A site rich in tryptophan, tyrosine and phenylalanine, with charged groups among the rings, poses two problems at once: a binder must cover uneven, oily surfaces without leaving polar groups buried and unpartnered. Such a site lay on a fungal-type protein kinase domain-containing protein from Sanghuangporus baumii, and was approached with a 71-residue minibinder. The structures and binding outcomes described here all came from computation, not measurement.

Target sequence: MAIDLLEKETPLHRERFDWESFFYVICWTGTHYSNGVEIKTNALKTWDTDDDGTLSEVKQSVLFGVSRPNLRIRFTDFYKPLISSWIDDMQSMFLAADQARKKFVHAKAANPEEDTLGFYETLGGHVTWDKVWKILKN

Starting binder: QSFKFSKSQGELLYQMFLDVYERSKDDDDDDELDEIYDEGEETFEEALENDEFDEKVIREFISNILKLLNR

Predicted starting complex, target first:
Amino acid sequence: MAIDLLEKETPLHRERFDWESFFYVICWTGTHYSNGVEIKTNALKTWDTDDDGTLSEVKQSVLFGVSRPNLRIRFTDFYKPLISSWIDDMQSMFLAADQARKKFVHAKAANPEEDTLGFYETLGGHVTWDKVWKILKN
Amino acid sequence: QSFKFSKSQGELLYQMFLDVYERSKDDDDDDELDEIYDEGEETFEEALENDEFDEKVIREFISNILKLLNR
């Protein structure tokens, strides 16, 4: 589940939440399954928490690549090719989107009349299907 | 190893769909889950038979994976 949806009072479901959720599916499945068989692992163990606030924090560390070396070691041999083909580029996309969000929030504080709806739909165009498809096909 | 969307990447995505389905089956009486599974399997089989993993097919397949988690 996307980080924004885990936080209480998220008002709207946006398509970019689907792309974030897909990234989490790749991470969980890629560390827990090999050739159709669930393996015994403690990878992403903190993702099993019932506390939505804690879950949001641990997912952000993976989303932005902070634990990239740890994730790479924990992928099964079956899914490990997806790290270089999909994971690395998706993390770069989400990091760029977060940097844009921080700049937008700072600019919004200086000019509160700025339209916020257009930016948050895709985080300034950083998280779109077109970006995801380009990553997946290459 | 492939650096672009290929048949082998499509097969990895399909296996991911199957793995998510098995993870989601903890609710044995969920007919909605089985309907989502059938739709996803049909989508993949058509793509595999035609050797066509185009943009629309892959987007729909990802949508089916996510439906397994959010139904």

The binder presented its first and third helices and an N-terminal loop, and a script chose the edits. Throughout, edited residues belong to the binder, and the residues they touched belong to the target.

## Step 1: Positions 62 and 66

Tyrosine went in place of Ile62, which lay against Phe22 and Trp129, and arginine in place of Leu66, which covered Asp18, Ser21 and Phe22. Predicted affinity fell sharply. The variant could not be placed reliably, perhaps because two larger, more polar side chains crowded target Phe22.

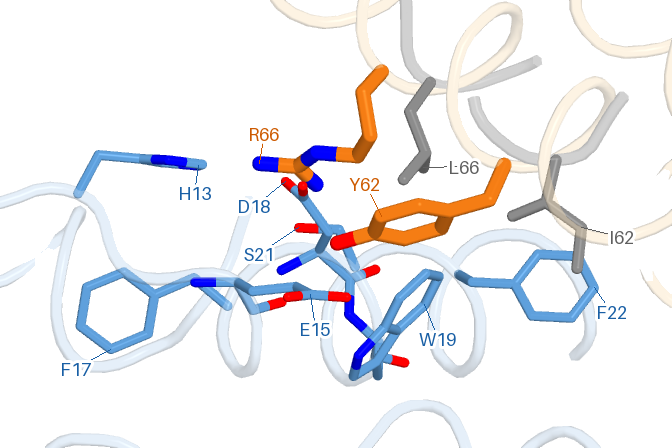
Tyr62 and Arg66 laid onto the earlier pose near target Asp18, Trp19 and Phe22, with old side chains gray, new ones orange and target residues blue. In every panel, a dashed line is a polar contact in that particular model; the text goes by what most predictions agree on, which may be fewer bonds.

## Step 2: Positions 4, 62 and 66

Proline went in place of Lys4, which grazed Lys137, with serine in place of Ile62 and isoleucine in place of Leu66, both neighbours of Phe22. Against the current lead, the variant was predicted to bind far more weakly. Ser62 touched Trp19 and Phe22 but not Trp129, and Ile66 lost Ser21. Serine plausibly left the aromatic surface underfilled.

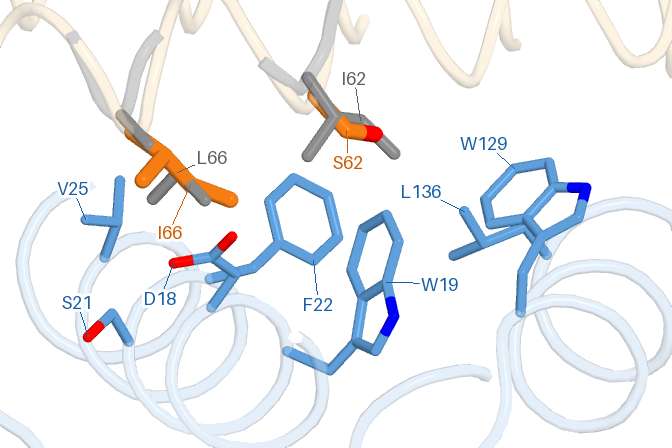
Ser62 and Ile66 near target Asp18, Trp19, Phe22 and Trp129.

## Step 3: Positions 55, 59 and 65

Leucine went in place of Glu55, hydrogen-bonded to Trp129; lysine in place of Arg59, salt-bridged to Glu15; and leucine in place of Ile65, which brushed Phe22 and Val25. What followed was a large impairment of predicted binding. No dependable pose emerged, so disruption of the polar pairings was only a possible cause.

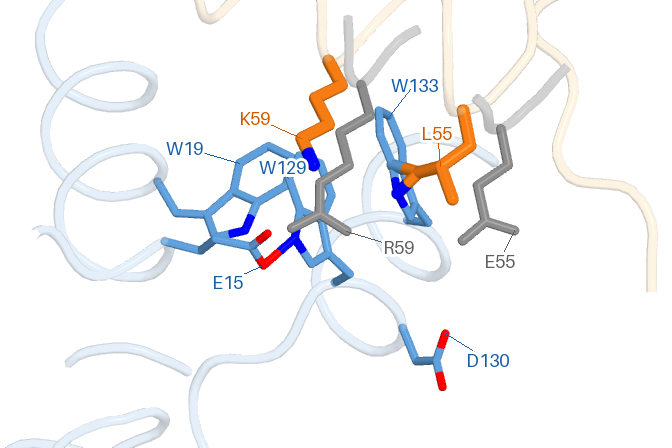
Leu55 and Lys59 near target Glu15, Trp129 and Trp133.

## Step 4: Positions 3 and 62

Glutamine went in place of Phe3, which skimmed Lys137 and Asn138, and glutamate in place of Ile62, which met Phe22 and Trp129. Computed affinity dropped steeply. The pose was uncertain, but burying a carboxylate among aromatic rings would probably be costly.

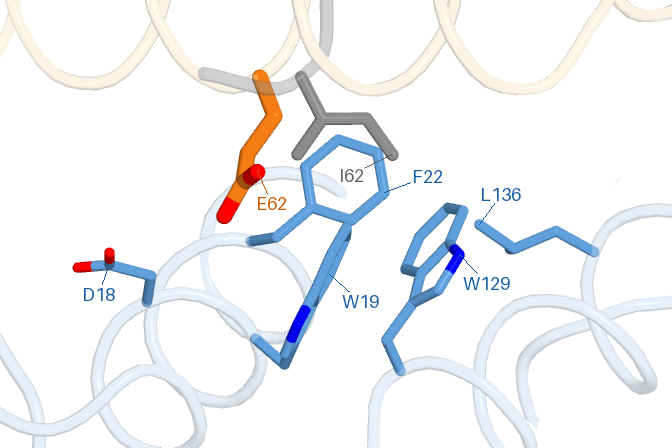
Glu62 near target Trp19, Phe22 and Trp129.

## Step 5: Positions 5, 55 and 58

Tryptophan went in place of Phe5, nestled against Trp86, Trp133, Leu136 and Lys137. Phenylalanine in place of Glu55 and tyrosine in place of Ile58 altered two more partners of Trp133. The variant was expected to bind much more weakly than the current lead. It found no convincing pose; three enlarged side chains may have overfilled this corner.

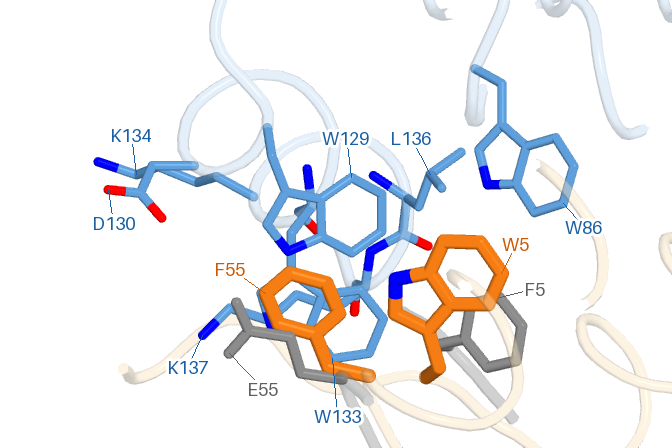
Trp5 and Phe55 laid onto the earlier pose near target Trp86, Trp129 and Trp133.

## Step 6: Positions 4 and 9

Glutamine went in place of Lys4, lightly touching Lys137, and isoleucine in place of Gln9, lightly touching Trp86 and Leu136. Modelled binding suffered greatly. Gln4 reached Pro81 and Ile9 settled on Leu136 and Lys137, while binder Phe5 lost both of those residues and Trp86. The new contacts apparently came at the phenyl ring's expense.

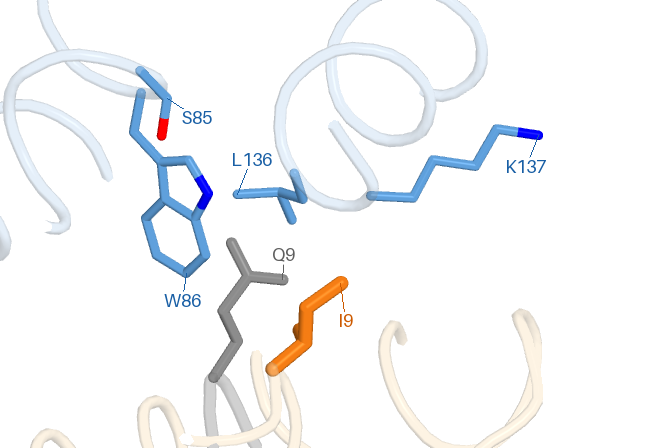
Ile9 near target Trp86, Leu136 and Lys137.

## Step 7: Positions 9 and 22

Lysine went in place of Gln9, still at the fringe of Trp86 and Leu136, and aspartate in place of Glu22, which had no stable partner. Predicted affinity rose, and this variant became the current lead. Lys9 lay along Trp86 and hydrogen-bonded to the Asn138 backbone, as suits a greasy stem with a charged tip. Asp22 hydrogen-bonded to Tyr33, though near the like charge of target Glu38. Either edit could have supplied the gain.

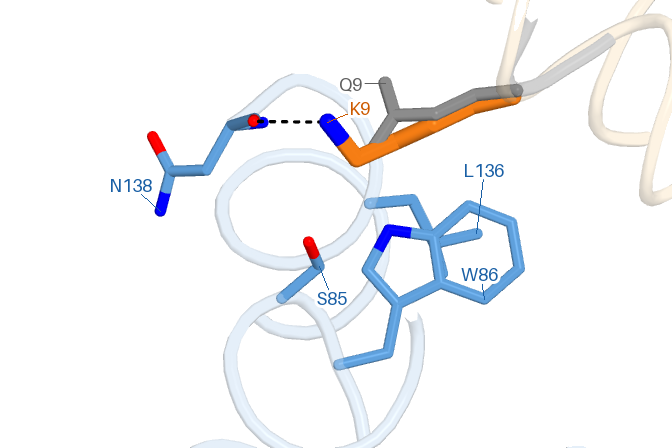
Lys9 near target Trp86, Leu136 and Asn138.

## Step 8: Positions 12, 16 and 62

Tyrosine went in place of Leu12, which contacted Phe78, Tyr79 and Leu82; glutamine in place of Met16, which covered Val25, Ile26 and Thr29; and valine in place of Ile62, which met Trp19, Phe22 and Trp129. Beside the current lead, predicted binding was far weaker. No trustworthy pose remained, possibly because three nonpolar contacts changed shape or polarity together.

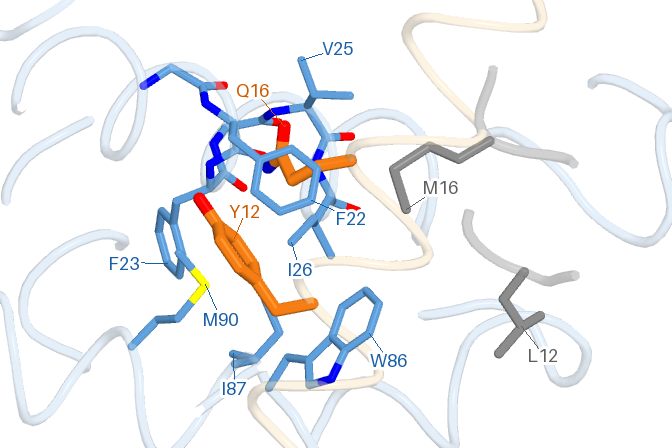
Tyr12 and Gln16 laid onto the earlier pose near target Phe22, Val25, Ile26 and Trp86.

## Step 9: Positions 5, 19 and 71

Tryptophan went in place of Phe5, beside Trp86 and Trp133; asparagine in place of Asp19, hydrogen-bonded to Tyr79; and glutamine in place of the unengaged Arg71. The predicted consequence was impaired binding. Trp5 kept both tryptophans and bonded to the Leu136 backbone, while Asn19 bonded to Thr29 and Tyr33 instead of Tyr79. Binder Leu12 and Gln15 left Phe78, suggesting an unfavourable shift of the first helix.

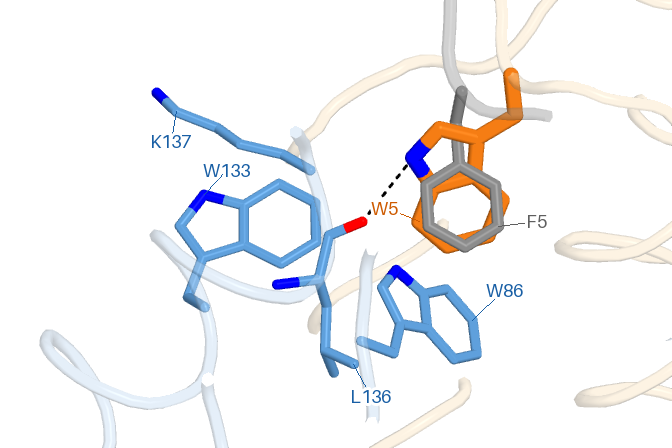
Trp5 near target Trp86, Trp133 and Leu136, with the old binder laid onto the new pose.

## Step 10: Positions 22, 53 and 66

Valine went in place of Asp22, bonded to Tyr33; leucine in place of Phe53, which grazed Trp133; and isoleucine in place of Leu66, on Asp18, Ser21 and Phe22. Computed affinity stayed about level, and the current lead was retained. Val22 and Leu53 made no lasting contacts, and Ile66 kept Asp18 and Phe22. The Tyr33 bond thus seemed dispensable, and isoleucine at 66 an unlikely main cause of the loss in step 2.

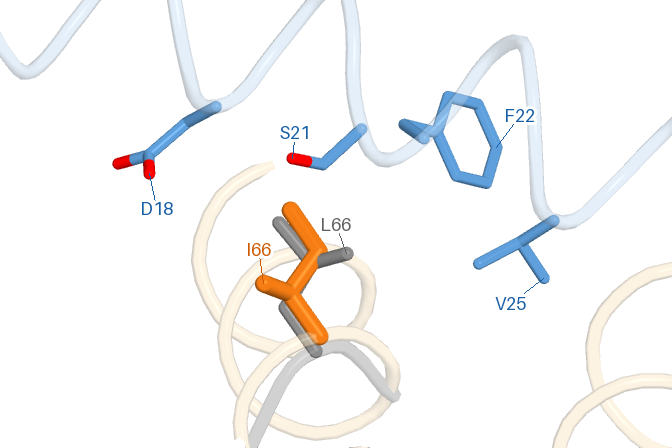
Ile66 near target Asp18, Ser21 and Phe22.

## Step 11: Positions 5, 13 and 58

Tyrosine went in place of Phe5, beside Trp86 and Trp133; isoleucine in place of Leu13, spanning Phe22 and Trp86; and tyrosine in place of Ile58, on Trp133. The variant was predicted to bind less tightly than the current lead. Tyr5 moved to Asn35, Asp77 and Phe78, Ile13 lost Phe22, and Tyr58 added Leu136. Vacating the phenylalanine's site probably outweighed that addition.

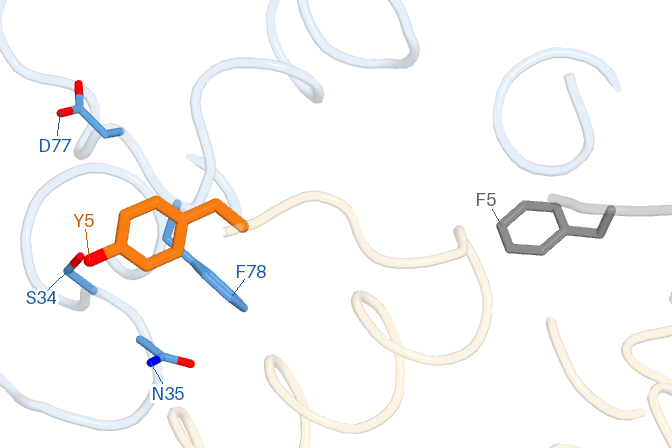
Tyr5 near target Asn35, Asp77 and Phe78, with the old binder laid onto the new pose.

## Step 12: Positions 15 and 66

Phenylalanine went in place of Gln15, which rested on Phe78, and tyrosine in place of Leu66, on Asp18, Ser21 and Phe22. A severe impairment followed in the predictions. Phe15 only brushed Tyr79, and Tyr66 lay on His13, Phe17 and Asp18. Neither ring seemed to fit the space it inherited.

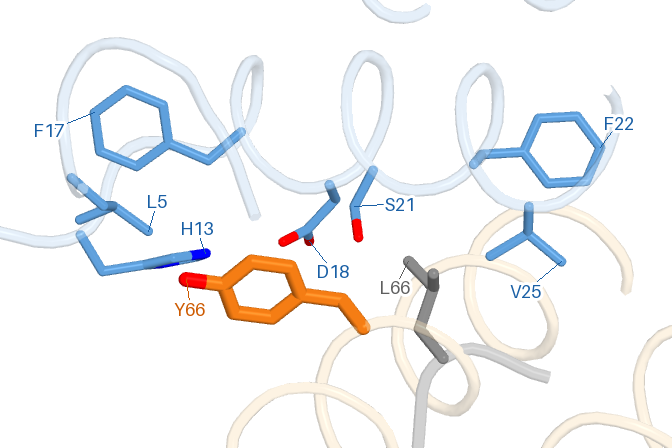
Tyr66 near target His13, Phe17, Asp18 and Phe22.

## Step 13: Positions 13, 15 and 62

Methionine went in place of Leu13 and likewise in place of Ile62, both touching Phe22, with serine in place of Gln15, on Phe78. Predicted affinity went far down. Met62 kept the isoleucine's partners and Ser15 stayed on Phe78, but Met13 lost Phe22 and binder Asp22 no longer rested on Tyr33. These modest changes did not explain so large a fall.

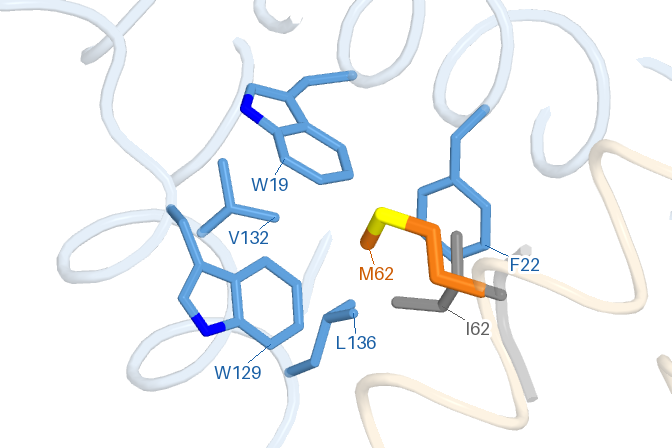
Met62 near target Trp19, Phe22 and Trp129.

## Step 14: Positions 12, 66 and 69

Tryptophan went in place of Leu12, on Phe78, Tyr79 and Leu82; phenylalanine in place of Leu66, on Asp18, Ser21 and Phe22; and phenylalanine in place of Leu69, barely reaching Val25. Relative to the current lead, weaker binding was expected. Phe69 engaged Val25 and Trp28, but Trp12 traded Tyr79 for Pro81 and Phe66 lost Phe22. Added bulk apparently could not replace the leucines' fit.

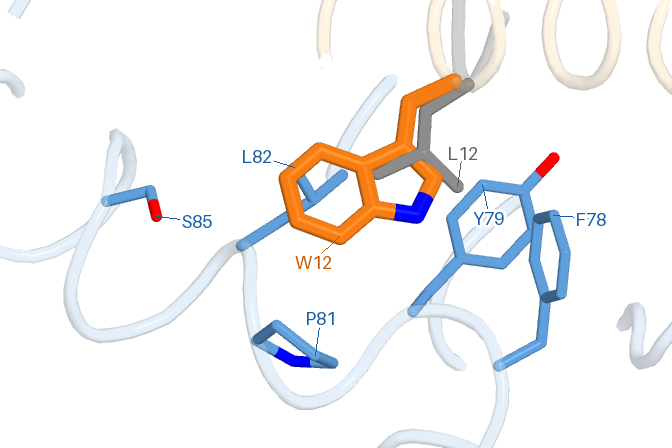
Trp12 near target Phe78, Pro81 and Leu82.

## Step 15: Positions 2, 4 and 26

Proline went in place of Ser2, serine in place of Lys4 and lysine in place of Asp26; none of the old residues had a persistent contact. Predicted binding was enhanced, making this variant the current lead. Pro2 stayed free and Ser4 grazed Lys137, while Lys26 formed a salt bridge with Glu38. That charge pairing was the likeliest reason, although it was not tested alone.

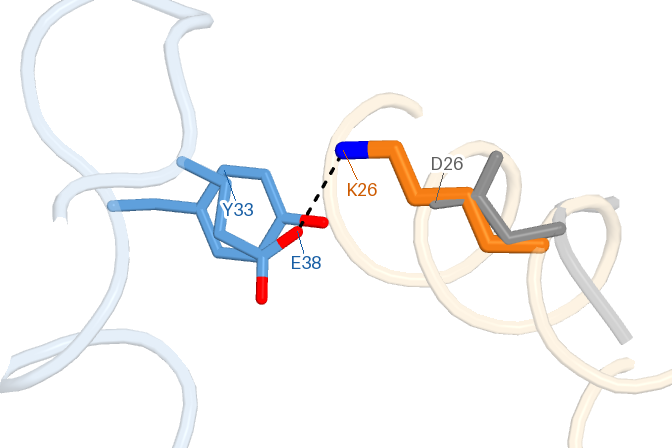
Lys26 near target Tyr33 and Glu38.

## Step 16: Positions 15, 54 and 55

Tyrosine went in place of Gln15, on Phe78; asparagine in place of Asp54, skimming Trp133; and methionine in place of Glu55, bonded to Trp129 but close to the acidic Asp130. Computed affinity declined. Tyr15 kept Phe78, Asn54 changed little, and Met55 covered Trp129 and Trp133 without the hydrogen bond, which may have been worth more than the relief from repulsion.

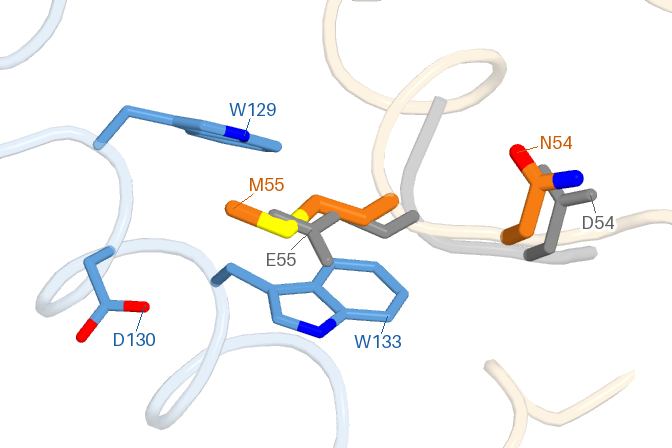
Asn54 and Met55 near target Trp129, Asp130 and Trp133.

## Step 17: Positions 15 and 53

Glutamate went in place of Gln15, on Phe78, and histidine in place of Phe53, at the edge of Trp133. The variant was modelled as binding much less tightly than the current lead. Both new residues kept those neighbours, but binder Asp22 and Arg23 lost contacts with Tyr33. A charge against Phe78 may have been unwelcome, though the contacts hardly accounted for the size of the loss.

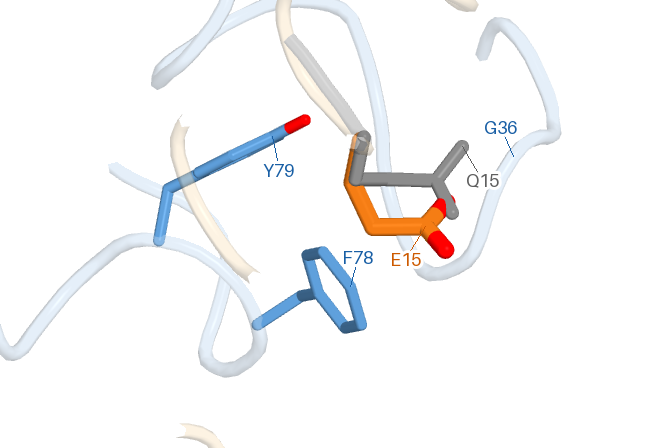
Glu15 of the binder near target Phe78 and Tyr79.

## Step 18: Positions 2, 22 and 55

Valine went in place of the unengaged Pro2, tyrosine in place of Asp22, bonded to Tyr33, and leucine in place of Glu55, bonded to Trp129. The predicted effect on binding was an impairment. Val2 and Tyr22 found no regular partner, Leu55 covered Trp129 and Trp133 without a hydrogen bond, and binder Leu66 left Phe22. The missing Trp129 bond was again a plausible contributor.

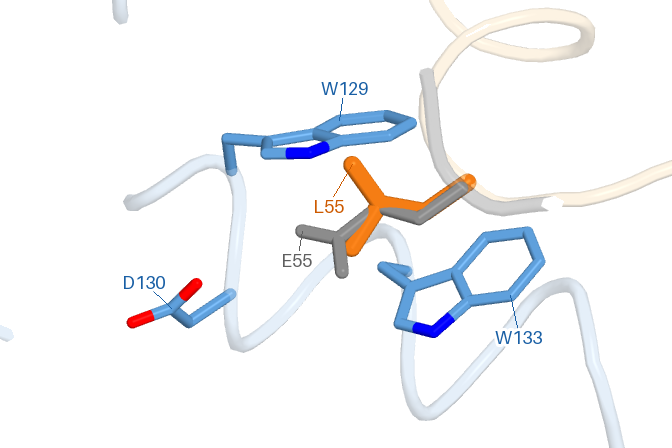
Leu55 near target Trp129, Asp130 and Trp133.

## The design and its target

The best design was that of step 15, which carried Pro2, Ser4, Lys9, Asp22 and Lys26. Its interface was modelled with confidence, and it was predicted to bind better than the start.

Final binder: QPFSFSKSKGELLYQMFLDVYDRSKKDDDDDELDEIYDEGEETFEEALENDEFDEKVIREFISNILKLLNR

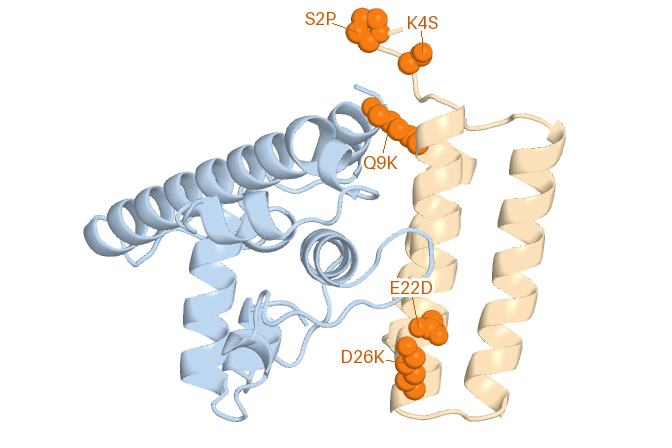
The final complex, with the target pale blue, the binder pale orange and side chains that differ from the start as orange spheres.

Because edits always came in groups, preferences at single positions remained inferences. The predictions favoured keeping the nonpolar centre: binder Phe5 against target Trp86 and Trp133, Leu12 and Leu13 across Phe78, Leu82 and Trp86, Met16 on Val25 and Ile26, and medium aliphatic side chains at 58, 62 and 66 along Trp133, Trp129 and Phe22. Isoleucine seemed tolerable at 66, but every variant that altered Ile62 fared far worse.

Around this centre, the predictions favoured polar side chains with matching partners: a neutral Gln15 on Phe78, Asp19 bonded to Tyr79, Glu55 bonded to Trp129, and Arg59 paired with target Glu15. Both predicted gains included a lysine at the rim, one at 9 reaching the Asn138 backbone and one at 26 reaching Glu38. They argued against larger rings at established contacts, polar or charged groups in the centre, and purely nonpolar replacements for Glu55.